Mutations in a minibinder against SsrA-binding protein

The target is SsrA-binding protein from Mesorhizobium japonicum.

Target sequence: MNQVRKADPNNKTVAENRKARFSYEVLDTIEAGLVLTGTEVKSLRQGQANIQDSYASVEGGEIWLINSYLPEYLQANRFNHEPRRRRKLLLNKREMAKLSQSVDREGMTLVPLKIYFNDQGRAKLLLAVGRGKKLHDKRETEKQRDWSREKGRLLKERG

Starting binder sequence: GRDEAADLVMDVLNDPQGDNSAILERLAEVMSGFDQEDLEYYEGIFRRLDDAEVRRKLAAALAEARALQ

Predicted structure:
Amino acid sequence: MNQVRKADPNNKTVAENRKARFSYEVLDTIEAGLVLTGTEVKSLRQGQANIQDSYASVEGGEIWLINSYLPEYLQANRFNHEPRRRRKLLLNKREMAKLSQSVDREGMTLVPLKIYFNDQGRAKLLLAVGRGKKLHDKRETEKQRDWSREKGRLLKERG
Amino acid sequence: GRDEAADLVMDVLNDPQGDNSAILERLAEVMSGFDQEDLEYYEGIFRRLDDAEVRRKLAAALAEARALQ
């Protein structure tokens, strides 16, 4: 019996915080469930979510995605979500304990990296555990990235 | 392994108007294997959910899980 090798089954990325790695040293990542309403799920599939200004906050043994933007779902009959509603993240107990320890004891920041749908259709948030880069390190990383992009552009133009 | 309980809770949250009975039965079965700290963790999550019908469904699954222990 021959079985076609499955394509990489996941990662329909629907929002990405591309600047996070310039601002934070990412020490670990963890996948969290993203608790959504029905209109929010539909909005993610059709519209463009924006998580550039979002952050995660640990509050009373829970973790929340704050200030994420999911546009209203225009085809909704009666009810729509508030676009910047705070959204609960779902982790198991061990994951939650690890994140709480990182924030409370180690001073780490929880940075949303991306929202995606996994191969079972569940909305997930990839969450970074990180700390702010020193100003010097941040400038050096930007210079290296900028130079690499500029060099690539110049090579294409000049052949 | 993978946190099956969290995934089942997500399934209920993402389709609160649907027929969740099979999902809730499986969730109760999974949670029936939890220690008290894990049960209390999920109880806290459920208590703080916004949707009253989802809270009721998940609380009932938790009560069933405790009864199975």

Every structure and effect described here is a computed prediction rather than a measurement.

1. Binder Arg2 sits in a loop and makes no lasting contact with the target. Does Arg2Gln tend to improve or spoil binding? Prediction: It seems to do neither. Gln2 rests against target Asn92, while binder Ala6 loses contact with target Leu90, so the changes may offset each other. The starting binder remains the parent sequence.

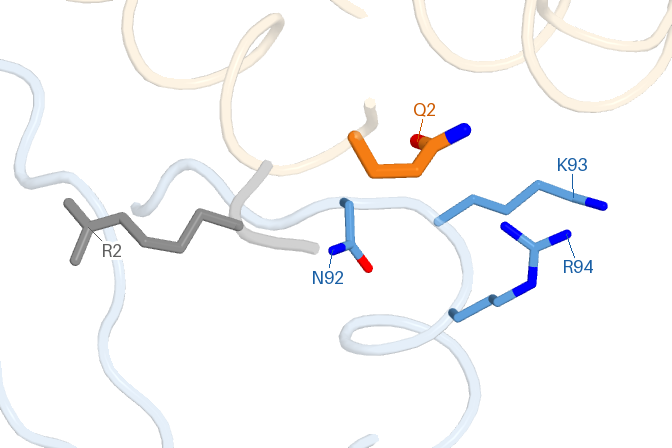
Arg2Gln near target Asn92, Lys93 and Arg94, with the old binder laid onto the new pose (old side chain gray, new one orange, target residues blue). In every panel, a dashed line is a polar contact in that particular model; the discussion ignores those that don't recur across predictions.

2. Binder Leu13, in helix 1, lies against target Val35. Does Leu13Tyr hold the target more firmly than the parent sequence does? Prediction: No, less firmly. The design cannot be placed reliably on the target, perhaps because there is too little room for an aromatic ring. The mutation is dropped.

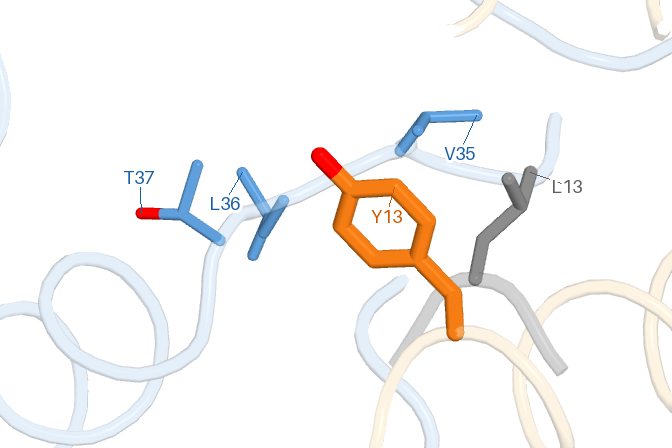
Leu13Tyr beside target Val35, Leu36 and Thr37.

3. Leu13Ala trims the same leucine, which meets target Val35, to a methyl group. Should it be avoided? Prediction: No, it boosts modelled binding. Ala13 only grazes target Val35 and Leu36, but binder Asn14 gains a hydrogen bond to the Leu36 backbone. Binder Arg2 also comes near the like-charged target Arg94. Since tyrosine fares worse, a small residue probably lets the helix settle against this target loop. Leu13Ala joins the parent sequence.

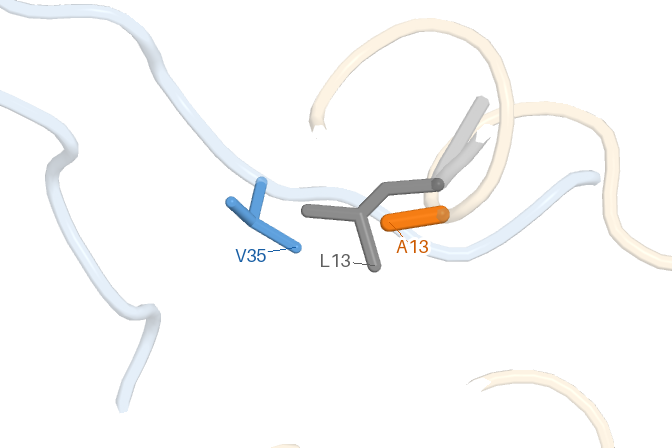
Leu13Ala beside target Val35.

4. Binder Asp7, in helix 1, presses against target Arg122 and forms salt bridges with it and target Lys124. In which direction does Asp7Glu shift affinity? Prediction: Downward; affinity likely drops steeply. No dependable bound arrangement emerges. The charge is unchanged, so the extra methylene may carry the carboxylate past the spot where it reaches both partners. Asp7 stays.

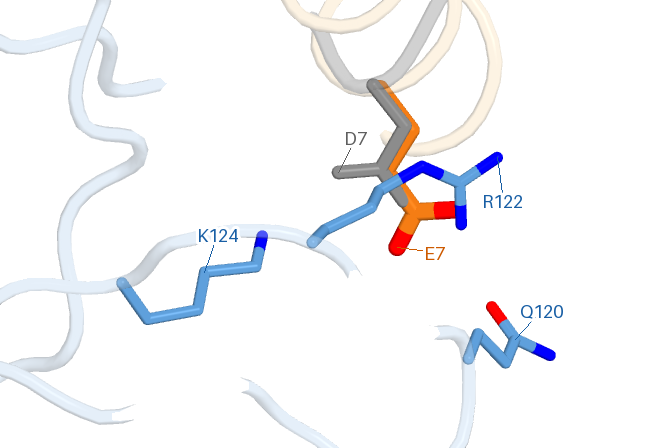
Asp7Glu laid onto the parent's pose, with target Gln120, Arg122 and Lys124.

5. With Ala13 in place, binder Arg2 lies near the positive charge of target Arg94. Does Arg2Gln now make a better or a worse binder? Prediction: Neither; computed binding stays comparable. Gln2 again touches target Asn92, and the like-charge pairing disappears, which suggests that this repulsion costs little. The parent sequence keeps Arg2.

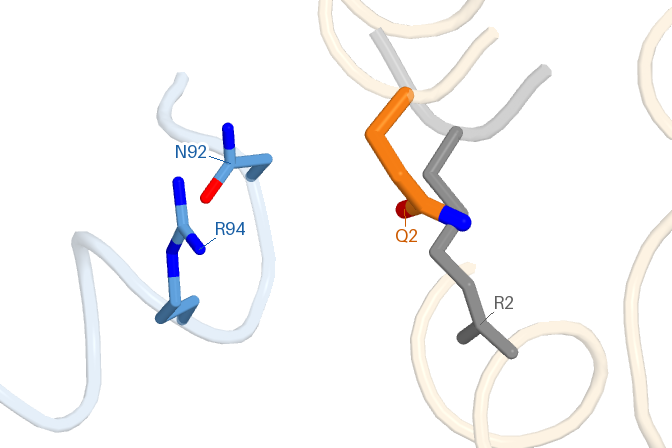
Arg2Gln with target Asn92 and Arg94.

6. Binder Asn14, in helix 1, hydrogen-bonds to the backbone of target Leu34 and Leu36 and touches target Val41. Does Asn14Lys improve binding, or is it a liability? Prediction: It is expected to be a serious liability. The binder's placement becomes uncertain. A long, charged side chain may fit poorly against this stretch of backbone, especially with target Arg122 nearby. The mutation is discarded.

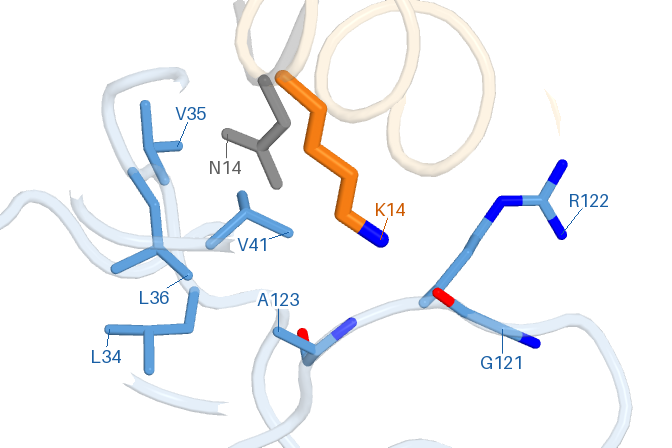
Asn14Lys laid onto the parent's pose, with target residues including Leu34, Leu36, Val41 and Arg122.

7. Binder Tyr41, in helix 3, hydrogen-bonds to the backbone of target Leu91 and lies against target Asn92, Lys93 and Met96. Does Tyr41Arg tend to improve or spoil binding? Prediction: It likely spoils it badly. No convincing complex forms. Arginine gives up the ring and its hydroxyl, and probably brings an unwelcome positive charge toward Lys93. Tyr41 is retained.

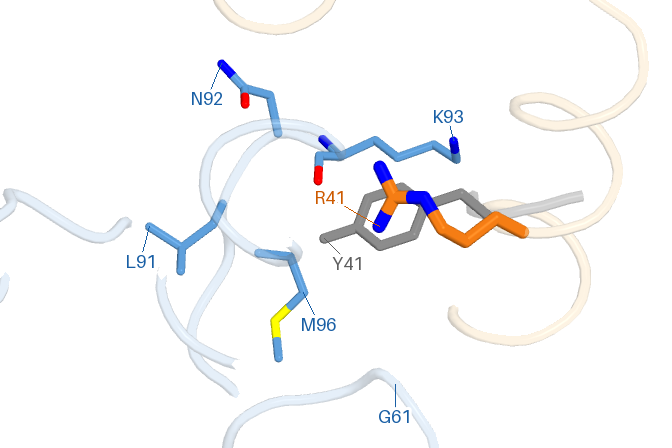
Tyr41Arg laid onto the parent's pose, with target Leu91, Asn92, Lys93 and Met96.

8. Binder Arg48, in helix 3, touches target Glu62 and forms a salt bridge with it. Does Arg48Ala leave the target bound more firmly than the parent sequence does? Prediction: Yes, far more firmly. Ala48 nestles against target Glu62 and Trp64. Binder Tyr41 gains a hydrogen bond to the backbone of target Asn92, and binder Asp50 gains a salt bridge with target Arg86, although binder Asn14 loses its bond to target Leu36. Arginine's bulk and charge, close to target Lys88 in the starting complex, may cost more than its salt bridge provides. Arg48Ala is carried forward.

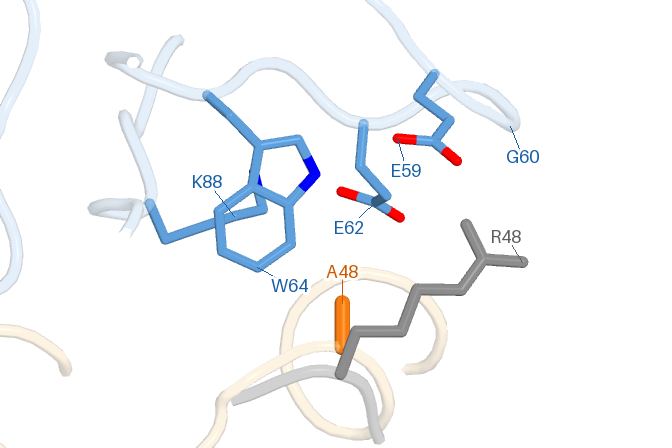
Arg48Ala with target Glu62, Trp64 and Lys88.

9. Binder Glu37, in helix 3, forms a salt bridge with target Lys93. Should Glu37Asp be avoided? Prediction: Yes, modelled binding drops sharply. Asp37 keeps the salt bridge, but binder Tyr41 loses its hydrogen bond to target Asn92. The shorter side chain may shift the helix to reach the lysine, though the contacts hardly explain so large a loss. Glu37 stays.

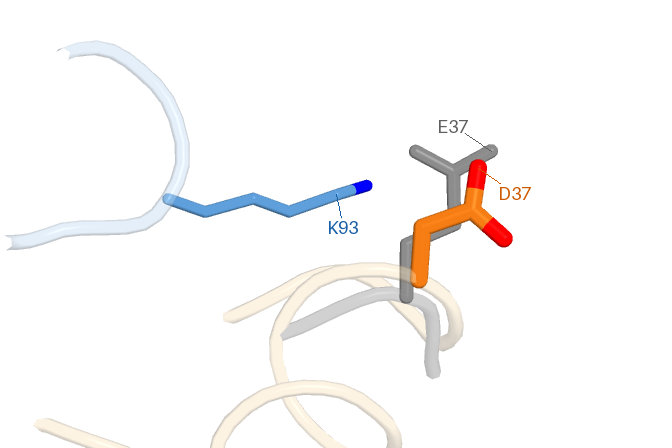
Glu37Asp beside target Lys93.

10. Binder Asp50, in a loop, forms salt bridges with target Arg85 and Arg86. Which way does Asp50Ala move affinity? Prediction: Downward; affinity likely falls a long way. The design has no well-defined position on the target. Alanine cannot pair with either arginine, so the loop presumably loses an anchor. The parent sequence is unchanged.

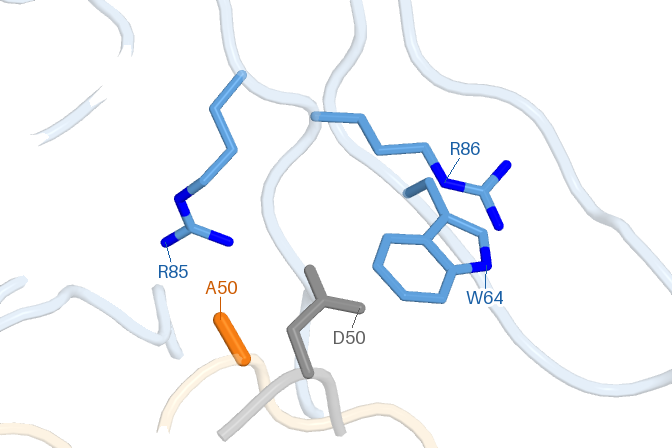
Asp50Ala with target Trp64, Arg85 and Arg86.

11. Binder Asp11, in helix 1, forms a salt bridge with target Arg122. Does Asp11Ile make this a better or a worse binder? Prediction: A much worse binder is expected. Its contacts cannot be assigned with confidence. A hydrophobic, branched side chain is probably a poor substitute for an acid facing arginine. Asp11 is kept.

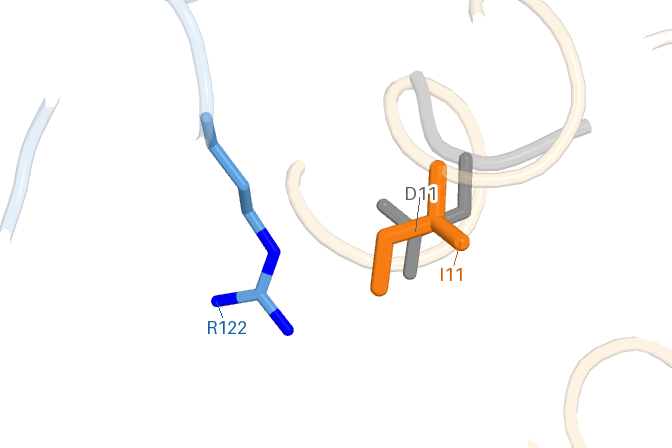
Asp11Ile beside target Arg122.

12. Glu37Gln replaces the binder acid that pairs with target Lys93 by an amide of similar size. Does it improve binding, or is it a liability? Prediction: It is likely a major liability. No reliable binding mode appears. Because glutamine preserves the length but not the charge, the charge seems to matter here. The mutation is not kept.

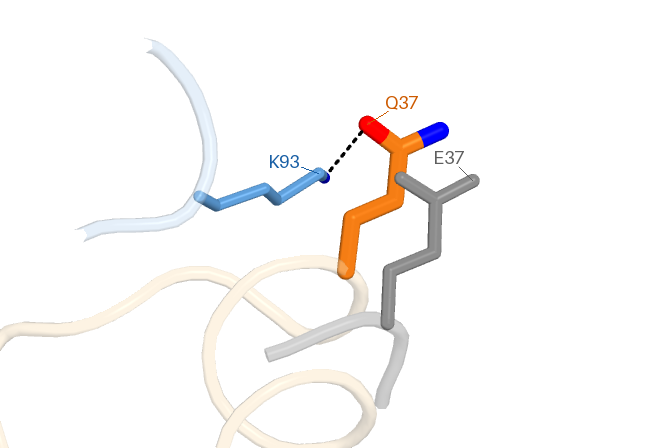
Glu37Gln beside target Lys93.

13. Binder Ala48 sits against target Glu62 and Trp64. Does Ala48Phe tend to improve or spoil binding? Prediction: It likely spoils it severely. Phe48 touches the same pair. Binder Asp11 gains packing against target Arg122, and binder Asn14 regains its bond to target Leu36. However, binder Ala6 and Leu49 part from target Leu90 and Lys88, respectively, and binder Tyr41 loses its bond to target Asn92. As with arginine, bulk here appears to change how the whole binder sits. Ala48 stays.

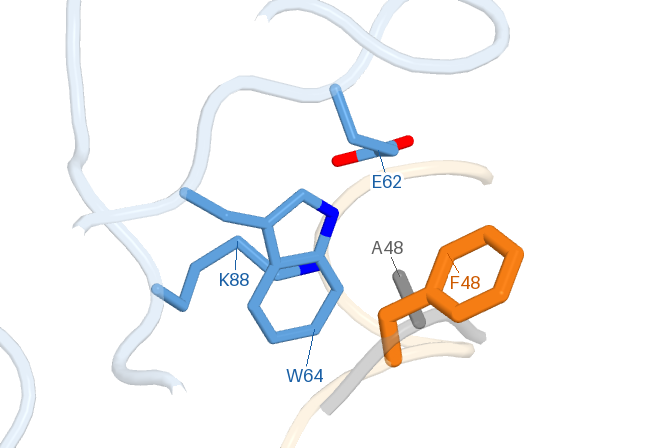
Ala48Phe with target Glu62, Trp64 and Lys88.

14. Asp11Thr puts a small polar residue where the binder's aspartate pairs with target Arg122. Is the target held more firmly than by the parent sequence? Prediction: No, far less firmly. The bound arrangement is uncertain. Like isoleucine, threonine is uncharged and branches next to the backbone, so both the lost salt bridge and a less stable helix could contribute. Asp11 remains.

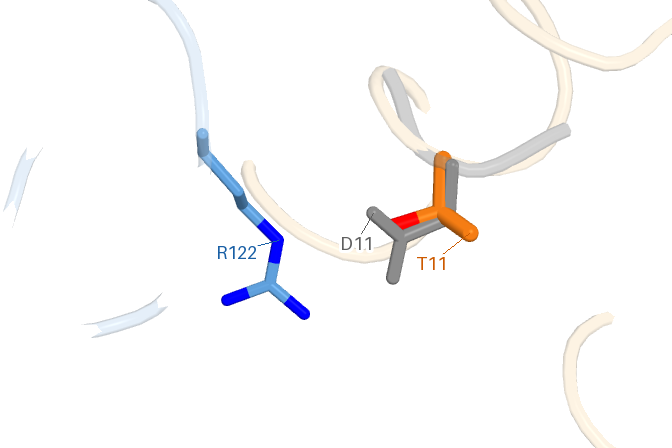
Asp11Thr laid onto the parent's pose, with target Arg122.

15. Glu37His places an imidazole ring where the binder's glutamate meets target Lys93. Should it be avoided? Prediction: Yes, computed binding drops greatly. The design finds no clear seat on the target. Histidine is mostly neutral, and together with aspartate and glutamine it suggests that this position needs both negative charge and glutamate's reach. Glu37 is retained.

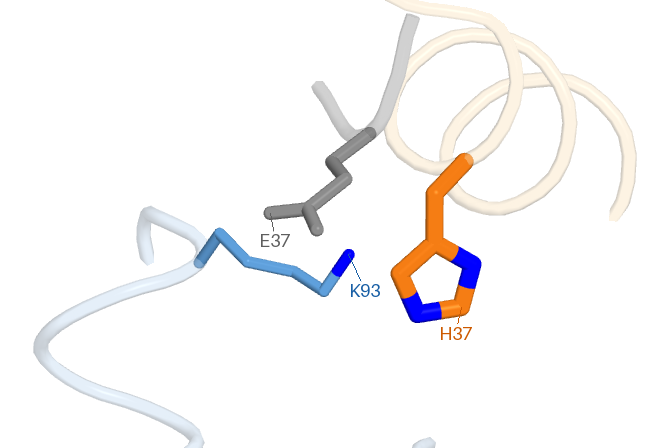
Glu37His beside target Lys93.

16. In the current parent sequence, binder Asn14 touches target Val41, and its backbone hydrogen-bonds to that of target Gly38. In which direction does Asn14His shift affinity? Prediction: Upward; affinity likely rises. His14 keeps both contacts and also lies against Gly38. A flat, mostly neutral ring may cover the surface beside this glycine better than asparagine does, without the length and charge of lysine, which was tried in an earlier parent sequence. Asn14His is carried forward.

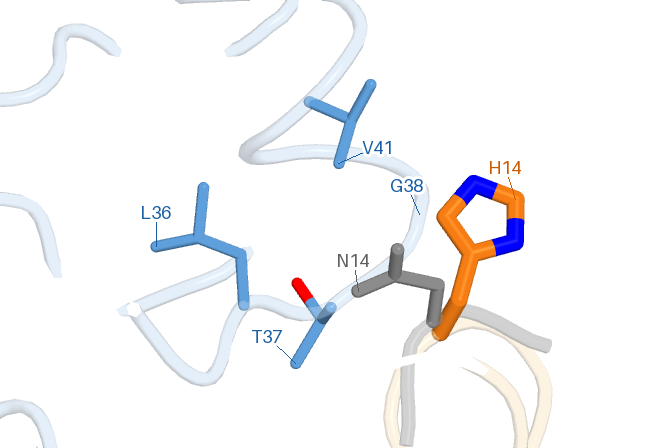
Asn14His with target Leu36, Thr37, Gly38 and Val41.

The best design overall combines Leu13Ala, Asn14His and Arg48Ala. It has a confidently modelled interface and is predicted to bind far better than the starting binder.

Final sequence: GRDEAADLVMDVAHDPQGDNSAILERLAEVMSGFDQEDLEYYEGIFRALDDAEVRRKLAAALAEARALQ

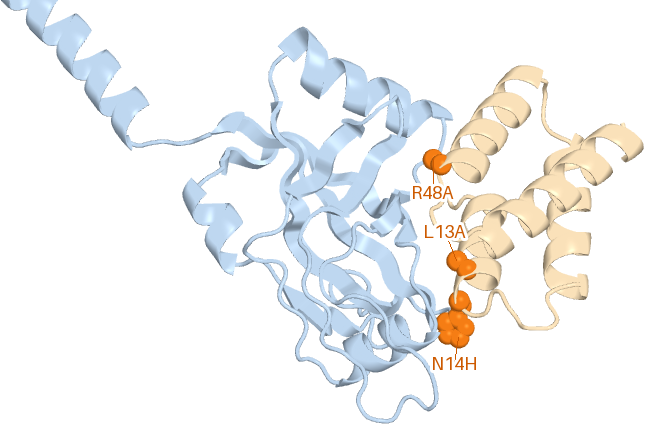
The whole final complex, with the target pale blue, the binder pale orange and the side chains of Ala13, His14 and Ala48 as orange spheres.

The predictions favor a binder that meets this target's basic residues with well-placed acids: Asp7 for target Arg122 and Lys124, Asp11 for target Arg122, Glu37 for target Lys93 and Asp50 for target Arg86. They also favor binder Tyr41, which combines packing with hydrogen bonds to the backbone of target Leu91 and Asn92. Binder Ala6, Val9, Met10 and Ile45 form a hydrophobic patch around target Leu90, although no mutation tests them. Among the residues tried, alanine suits binder positions 13 and 48, histidine suits position 14, and position 2 accepts arginine or glutamine.

The predictions argue against bulky side chains at binder positions 13 and 48, lysine at 14, arginine at 41, and neutral replacements for the acids at 11, 37 and 50. Even exchanging aspartate and glutamate at 7 or 37 is strongly disfavored, so an acid's length appears to matter along with its charge.